Engineer: A phenylalanine flanked by methionines marks the site on our target, an SCP2 domain-containing protein from Gammaproteobacteria.

Target sequence: MSVEKIFEKLEQSFNAEAAQGLDLVFQFNIEDDKTYHLVINDGTCKLHEGAHDDPSVTLIMNSETLEEVVSGETDGMQAFMAGQLRAEGDMMLATKLGDLFKMG

Starting 94-residue minibinder: SRDFEKLKRFFNSPRSREFVARESGELARLLDEIEELDSLDSLARLFVENEELMMVLVLSLFSEYYRNGYEDELEEIREAFAALYDRYAEFRNQ

The predicted pose of the binder on its target:
Amino acid sequence: MSVEKIFEKLEQSFNAEAAQGLDLVFQFNIEDDKTYHLVINDGTCKLHEGAHDDPSVTLIMNSETLEEVVSGETDGMQAFMAGQLRAEGDMMLATKLGDLFKMG
Amino acid sequence: SRDFEKLKRFFNSPRSREFVARESGELARLLDEIEELDSLDSLARLFVENEELMMVLVLSLFSEYYRNGYEDELEEIREAFAALYDRYAEFRNQ
């Protein structure tokens, strides 16, 4: 599955109710592909290509890890502890990812 | 266990403690709790009981280590963290 299709799947899994009142940017640096970012504004979510000027959280992983986490094949915390992904930025917001997107 | 001893050394290292002391009193309290633990299972149970705060602690420490060029130290404890996750996941499902 292409990285763009994986992000489309992630965008479709968005939980608008969980995102009420939130304004934040998740950036995804996909090591063997491009950089993407998701802009979340008050219950909406939009995917963009490229880096954001001031992301709230940046997640770093390769495309295989991205697919495994989005599909639910691998738990995000499991992937993180195995060294398959890294996070930078606001770590409290990083923990919210699982609430904002229904993986699997 | 060797995994637990590696994790305890990581959390209680001067580098980890100095960073956490700058960041948060709550995270510093968790390090103090980890200092008193005697097993991988007790650490995993602490993780289950304080899931969000423990996630923030670990994410923040990894980020600090990466930013300061200490990724080799993270690589050396990766198997220990994988073991921790397995125990955490087992207890979480109970």
């Amino acid at each position: 599955m292409s990285v763009e299709k994986i992000f489309e799947k992630l965008e479709q899994s968005f939980n608008a109710e969980a995102a009420q009142g939130l304004d934040l940017v998740f950036q995804f640096n996909i090591e063997d592909d491009k950089t993407y970012h998701l802009v979340i504004n008050d219950g909406t979510c939009k995917l963009h290509e490229g880096a954001h000027d001031d992301p709230s959280v940046t997640l770093i992983m390769n495309s295989e890890t991205l697919e495994e986490v989005v599909s639910g094949e691998t738990d995000g915390m499991q992937a993180f502890m195995a060294g398959q992904l890294r996070a930078e930025g606001d770590m409290m917001l990083a923990t919210k990812l699982g609430d904002l997107f229904k993986m699997g | 266990s060797r995994d637990f001893e590696k994790l305890k050394r990581f959390f209680n290292s001067p580098r980890s403690r100095e960073f956490v002391a700058r960041e948060s009193g709550e995270l510093a309290r968790l390090l103090d709790e980890i200092e008193e633990l005697d097993s991988l299972d007790s650490l995993a149970r602490l993780f289950v009981e304080n899931e969000e705060l423990m996630m923030v602690l670990v994410l923040s420490l990894f980020s600090e280590y990466y930013r300061n060029g200490y990724e080799d130290e993270l690589e050396e404890i990766r198997e220990a963290f994988a073991a921790l996750y397995d125990r955490y996941a087992e207890f979480r499902n109970q």

Analyst: All structures and binding changes here are computed, not measured. The binder presents Phe47 from helix 4, positions 51 to 67 from helix 5, and 78 to 92 from helix 6.

Engineer: Verdict on methionine in place of Val58 and glutamine in place of Arg78?

Analyst: Beneficial, by prediction, making this the current lead. The longer Met58 keeps target Phe80 and reaches target Met81, plausibly filling hydrophobic space. Position 78 still rests against target Ala82.

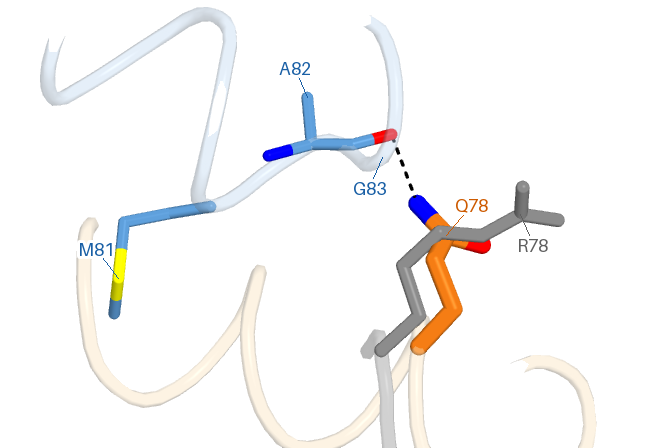
Glutamine (orange) in place of Arg78 (gray), near target Met81, Ala82 and Gly83 (blue). The close-ups each come from a single predicted structure, whose polar contacts are dashed; only those that persist from model to model count as bonds in the text.

Engineer: True or false: isoleucine in place of both Leu59 and Ala82 strengthens binding.

Analyst: False; predicted binding weakens. Ile59, branching nearer the backbone, trades target Met91 for Met77. Binder position 82 stays peripheral.

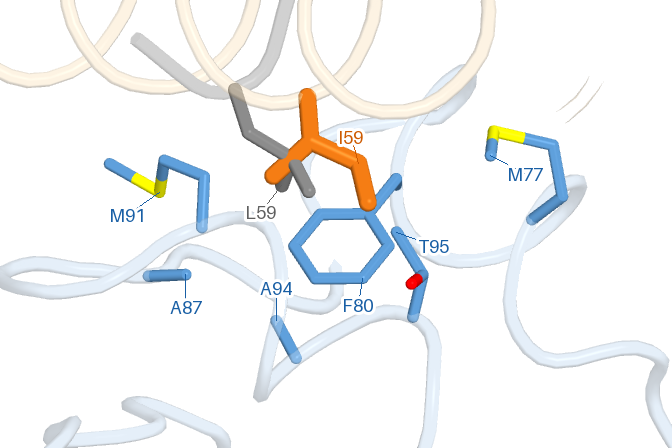
Isoleucine in place of Leu59, near target Met77, Phe80 and Met91.

Engineer: Are leucine in place of Val56 and arginine in place of Tyr85 worth keeping?

Analyst: No, modelled binding declines. Leu56 keeps valine's partners, but Arg85 loses target Met77 and the hydrogen bond to target Asp75, the likelier cost.

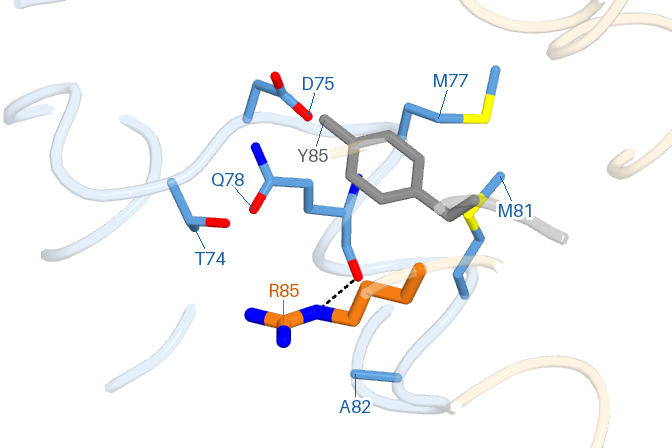
Arginine in place of Tyr85, near target Asp75 and Met77.

Engineer: Keep, cut or indifferent: glutamine in place of Arg67, methionine in place of Tyr85?

Analyst: Cut; predicted binding worsens sharply. Gln67 only grazes target Glu88, and of tyrosine's target partners, Met85 retains just Met81.

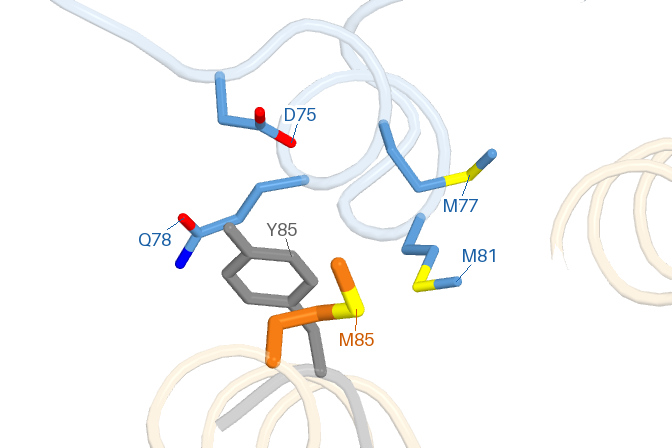
Methionine in place of Tyr85, near target Asp75 and Met81.

Engineer: Better, worse or tie for methionine in place of both Phe81 and Arg92?

Analyst: Better, as modelled; both mutations join the current lead. Binder Met81 settles against target Phe80 and Met81, perhaps flexing where the ring hardly made contact. Position 92 gives up a marginal contact with target Asp75.

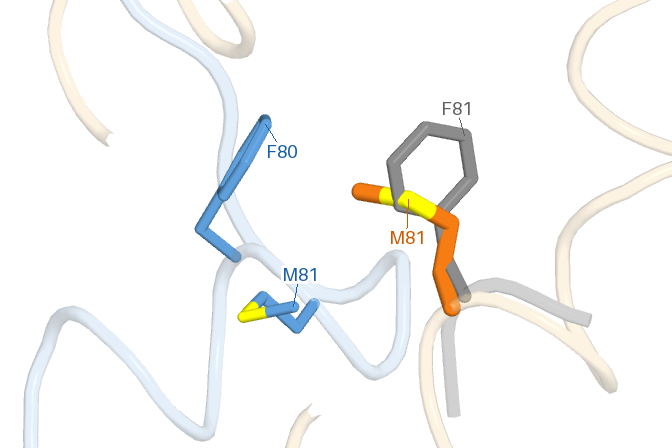
Methionine in place of Phe81, near target Phe80 and Met81.

Engineer: Is binding worse or better with aspartate in place of Glu51 and lysine in place of Val56?

Analyst: Far worse, by prediction. Valine covers target Met91 and Met92, a greasy patch that probably disfavors charge; lysine merely brushes the latter. Asp51 loses a faint contact with target Met77.

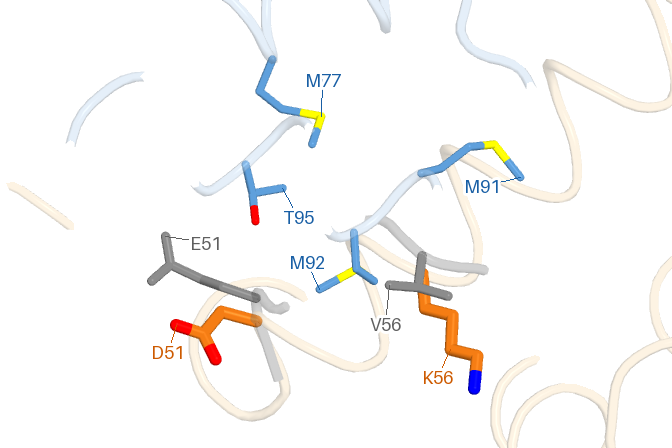
Lysine in place of Val56 and aspartate in place of Glu51, near target Met77, Met91 and Met92.

Engineer: Your verdict on alanine in place of Phe47 and aspartate in place of Glu52?

Analyst: Strongly detrimental, as computed. Both seem too short: Ala47 loses target Met77 and Met81, while Asp52 loses target Met92 and the salt bridge to target Lys96.

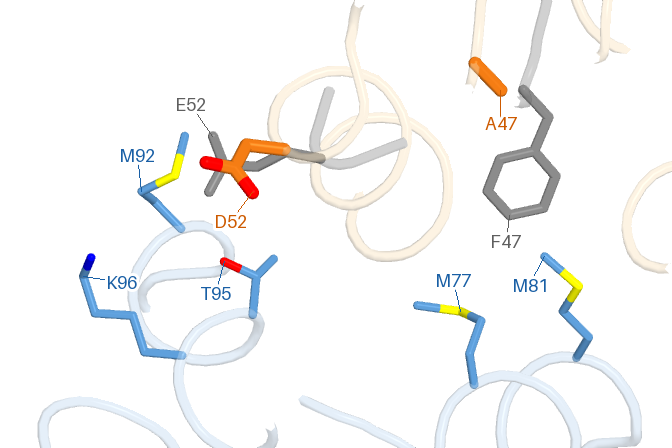
Aspartate in place of Glu52 and alanine in place of Phe47, near target Met77, Met81 and Lys96.

Engineer: True or false: leucine in place of Phe62 with histidine in place of Tyr85 helps.

Analyst: False; expected binding drops steeply. Both retain their partners, so their own contacts don't explain it. Elsewhere, binder Met55 and Met58 leave target Phe80.

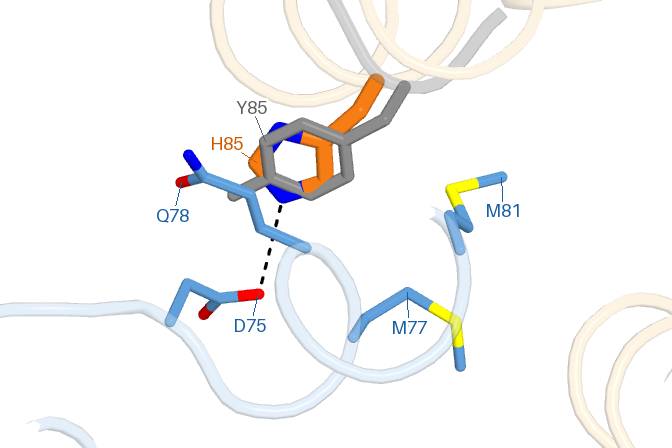
Histidine in place of Tyr85, near target Asp75 and Met77.

Engineer: Would tyrosine in place of both Phe47 and Gln78 be worth adopting?

Analyst: No, predicted binding declines greatly. Tyr47 loses target Met77, and Tyr78 lacks the hydrogen bond that glutamine makes to target Met81's backbone in the current lead.

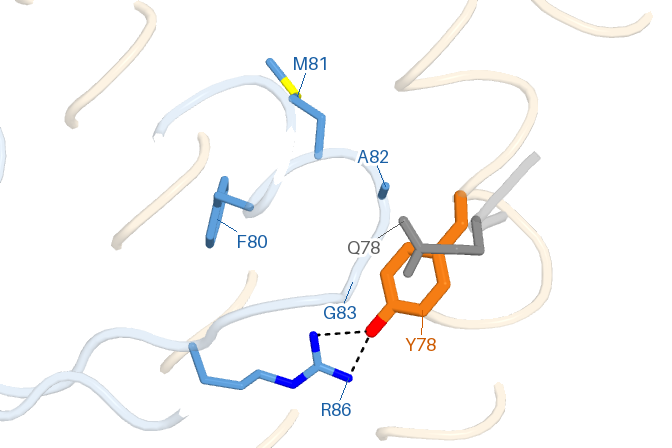
Tyrosine in place of Gln78, near target Met81, Ala82 and Gly83.

Engineer: Your call on tyrosine in place of Glu52 and phenylalanine in place of binder Met81?

Analyst: Cut; modelled binding is much weaker. Uncharged Tyr52 cannot form the salt bridge to target Lys96, and the restored Phe81 misses target Phe80.

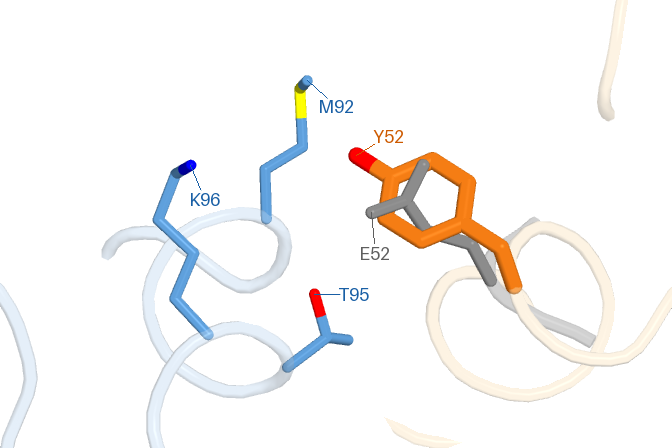
Tyrosine in place of Glu52, near target Met92, Thr95 and Lys96.

Engineer: Tag this step better, worse or tie: tyrosine in place of Phe47, threonine in place of binder Met81.

Analyst: Much worse, by prediction. Tyr47 again misses target Met77, and threonine appears too short to reach target Phe80.

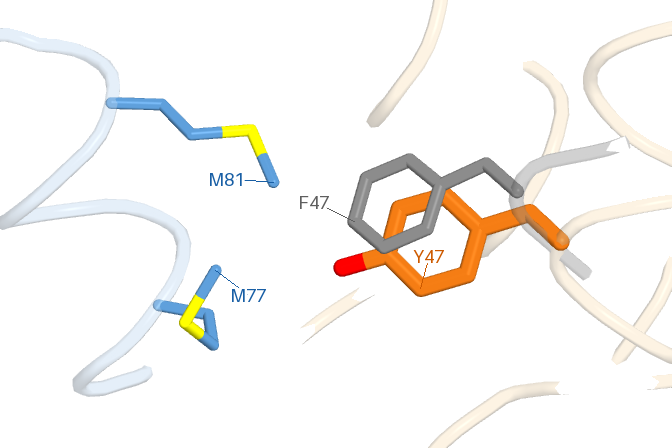
Tyrosine in place of Phe47, near target Met77 and Met81.

Engineer: Worse or better with arginine in place of Tyr66 and phenylalanine in place of Leu84?

Analyst: Far worse, as computed. Arg66 leaves target Arg86, possibly through charge repulsion, and hydrogen-bonds to target backbone instead. Phe84 loses leucine's contact with target Met81.

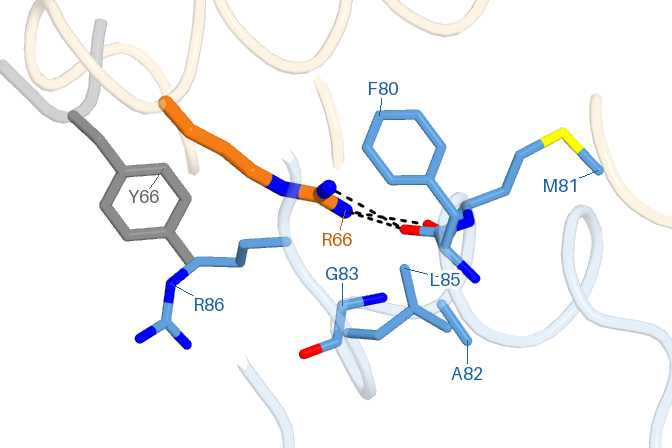
Arginine in place of Tyr66, near target Phe80, Met81 and Arg86.

Engineer: Verdict on tyrosine in place of Met58 and leucine in place of Tyr85?

Analyst: Predicted to be very detrimental. Tyr58 gains a hydrogen bond to target Met81's backbone but abandons target Phe80. Leu85 loses target Met77 and has no hydroxyl for target Asp75.

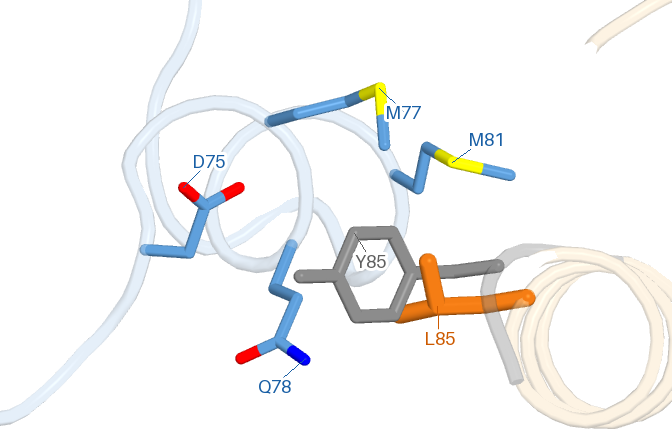
Leucine in place of Tyr85, near target Asp75 and Met77.

Engineer: True or false: glutamine in place of Phe47 with aspartate in place of Glu51 strengthens binding.

Analyst: False; computed binding weakens. Polar Gln47 keeps target Met81 but loses target Met77, which position 51 still only skims.

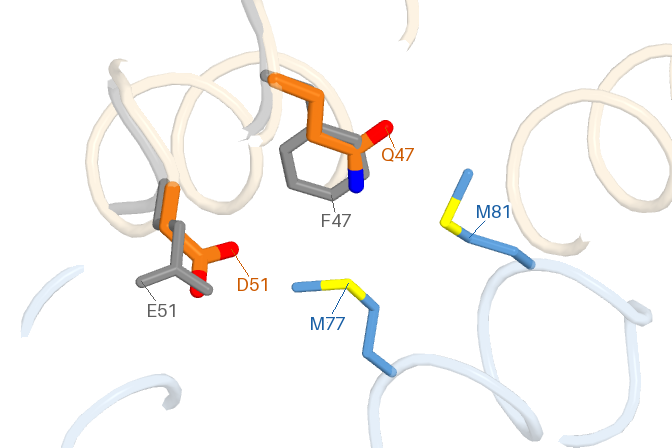
Glutamine in place of Phe47 and aspartate in place of Glu51, near target Met77 and Met81.

Engineer: Are glycine in place of Ser63 and glutamine in place of binder Met81 worth keeping?

Analyst: No, expected binding falls sharply. Gly63 forfeits serine's hydrogen bond to target Glu88. Gln81, similar in length to methionine but polar, loses target Phe80.

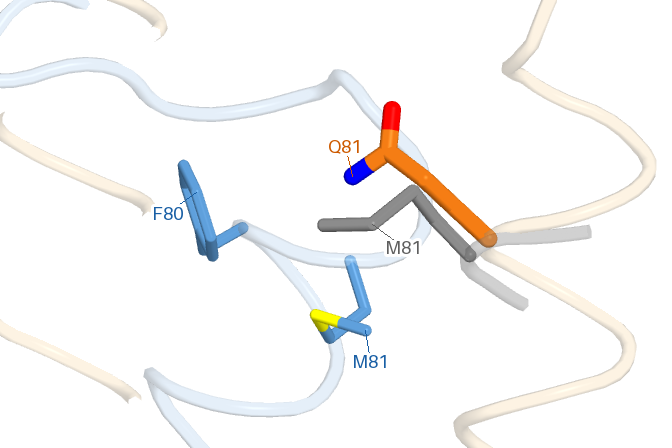
Glutamine in place of binder Met81, near target Phe80 and Met81.

Engineer: Keep, cut or indifferent: isoleucine in place of Met58, arginine in place of Ser63?

Analyst: Cut; the predicted loss is large. Ile58 trades target Phe80 for Met77. Arg63 hydrogen-bonds to target Gly89's backbone and lies against target Glu88 without forming a salt bridge.

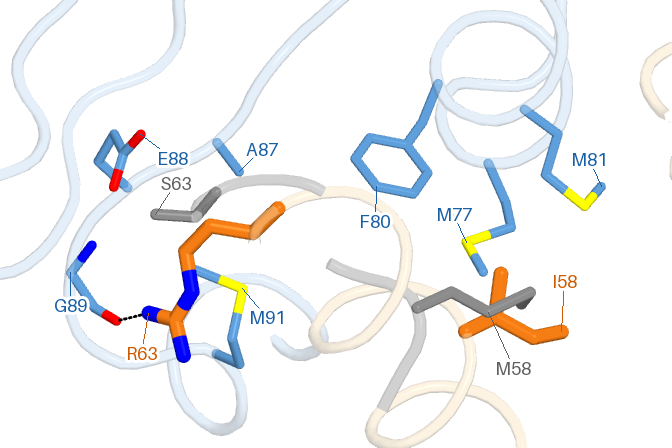
Arginine in place of Ser63 and isoleucine in place of Met58, near target Phe80, Glu88 and Gly89.

Engineer: Better, worse or tie for glycine in place of Leu59 and glutamine in place of Arg67?

Analyst: Much worse, as modelled. Glycine probably leaves a cavity beside target Phe80 and Met91, while Gln67 reduces the salt bridge with target Glu88 to a hydrogen bond.

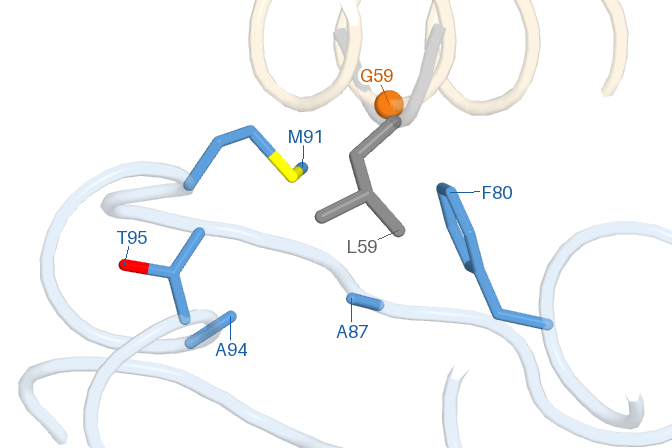
Glycine in place of Leu59, near target Phe80, Ala87 and Met91.

Engineer: Is binding worse or better with proline in place of Val56 and isoleucine in place of Leu59?

Analyst: Far worse, by prediction. Ile59 keeps leucine's partners here, but Pro56 loses target Met91 and may distort helix 5.

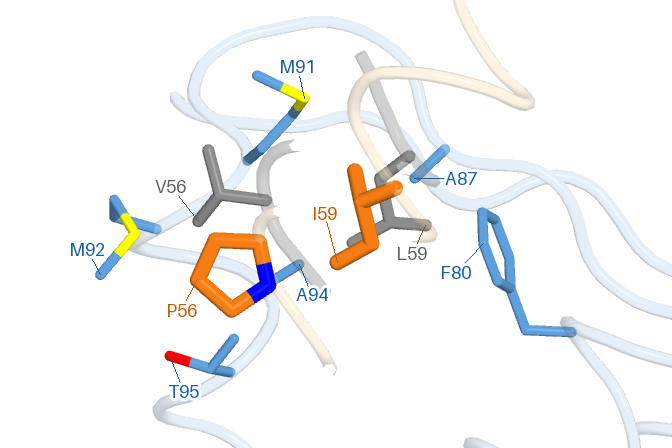
Isoleucine in place of Leu59 and proline in place of Val56, near target Phe80, Met91 and Met92.

Engineer: Which design comes out best?

Analyst: The one carrying Met58, Gln78, Met81 and Met92, predicted to bind far better than the start: SRDFEKLKRFFNSPRSREFVARESGELARLLDEIEELDSLDSLARLFVENEELMMVLMLSLFSEYYRNGYEDELEEIQEAMAALYDRYAEFMNQ

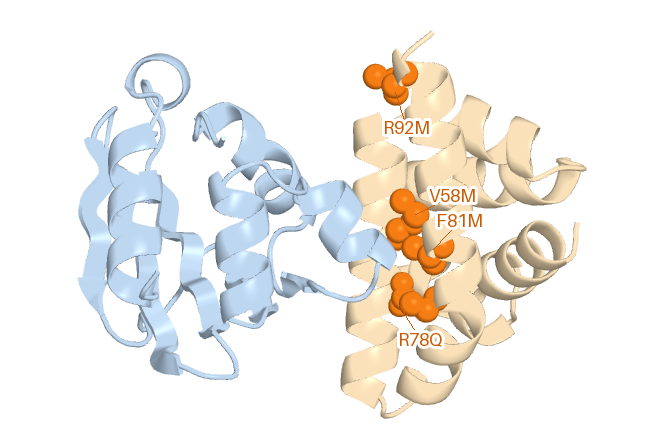
The final complex, with the target pale blue, the binder pale orange and mutated side chains as orange spheres.

Engineer: What does this target want from a binder?

Analyst: The mutations come in pairs, so individual roles are inferred. The predictions favor hydrophobic cover over target Phe80, Met77, Met81, Met91 and Met92. On the binder, that means flexible methionines at 55, 58 and 81, phenylalanines at 47 and 62, and aliphatic Val56, Leu59 and Leu84.

Around that core, they favor matched binder-to-target pairs: salt bridges from Glu52 to Lys96 and Arg67 to Glu88, hydrogen bonds from Ser63 to Glu88, Tyr85 to Asp75 and Gln78 to Met81's backbone, and Tyr66 lying against Arg86.

They disfavor polar or undersized side chains in the core, glycine or proline in helix 5, and replacing binder Phe47 or Tyr85. Extra rings or backbone hydrogen bonds do not appear to compensate for uncovering the target's phenylalanine and methionines.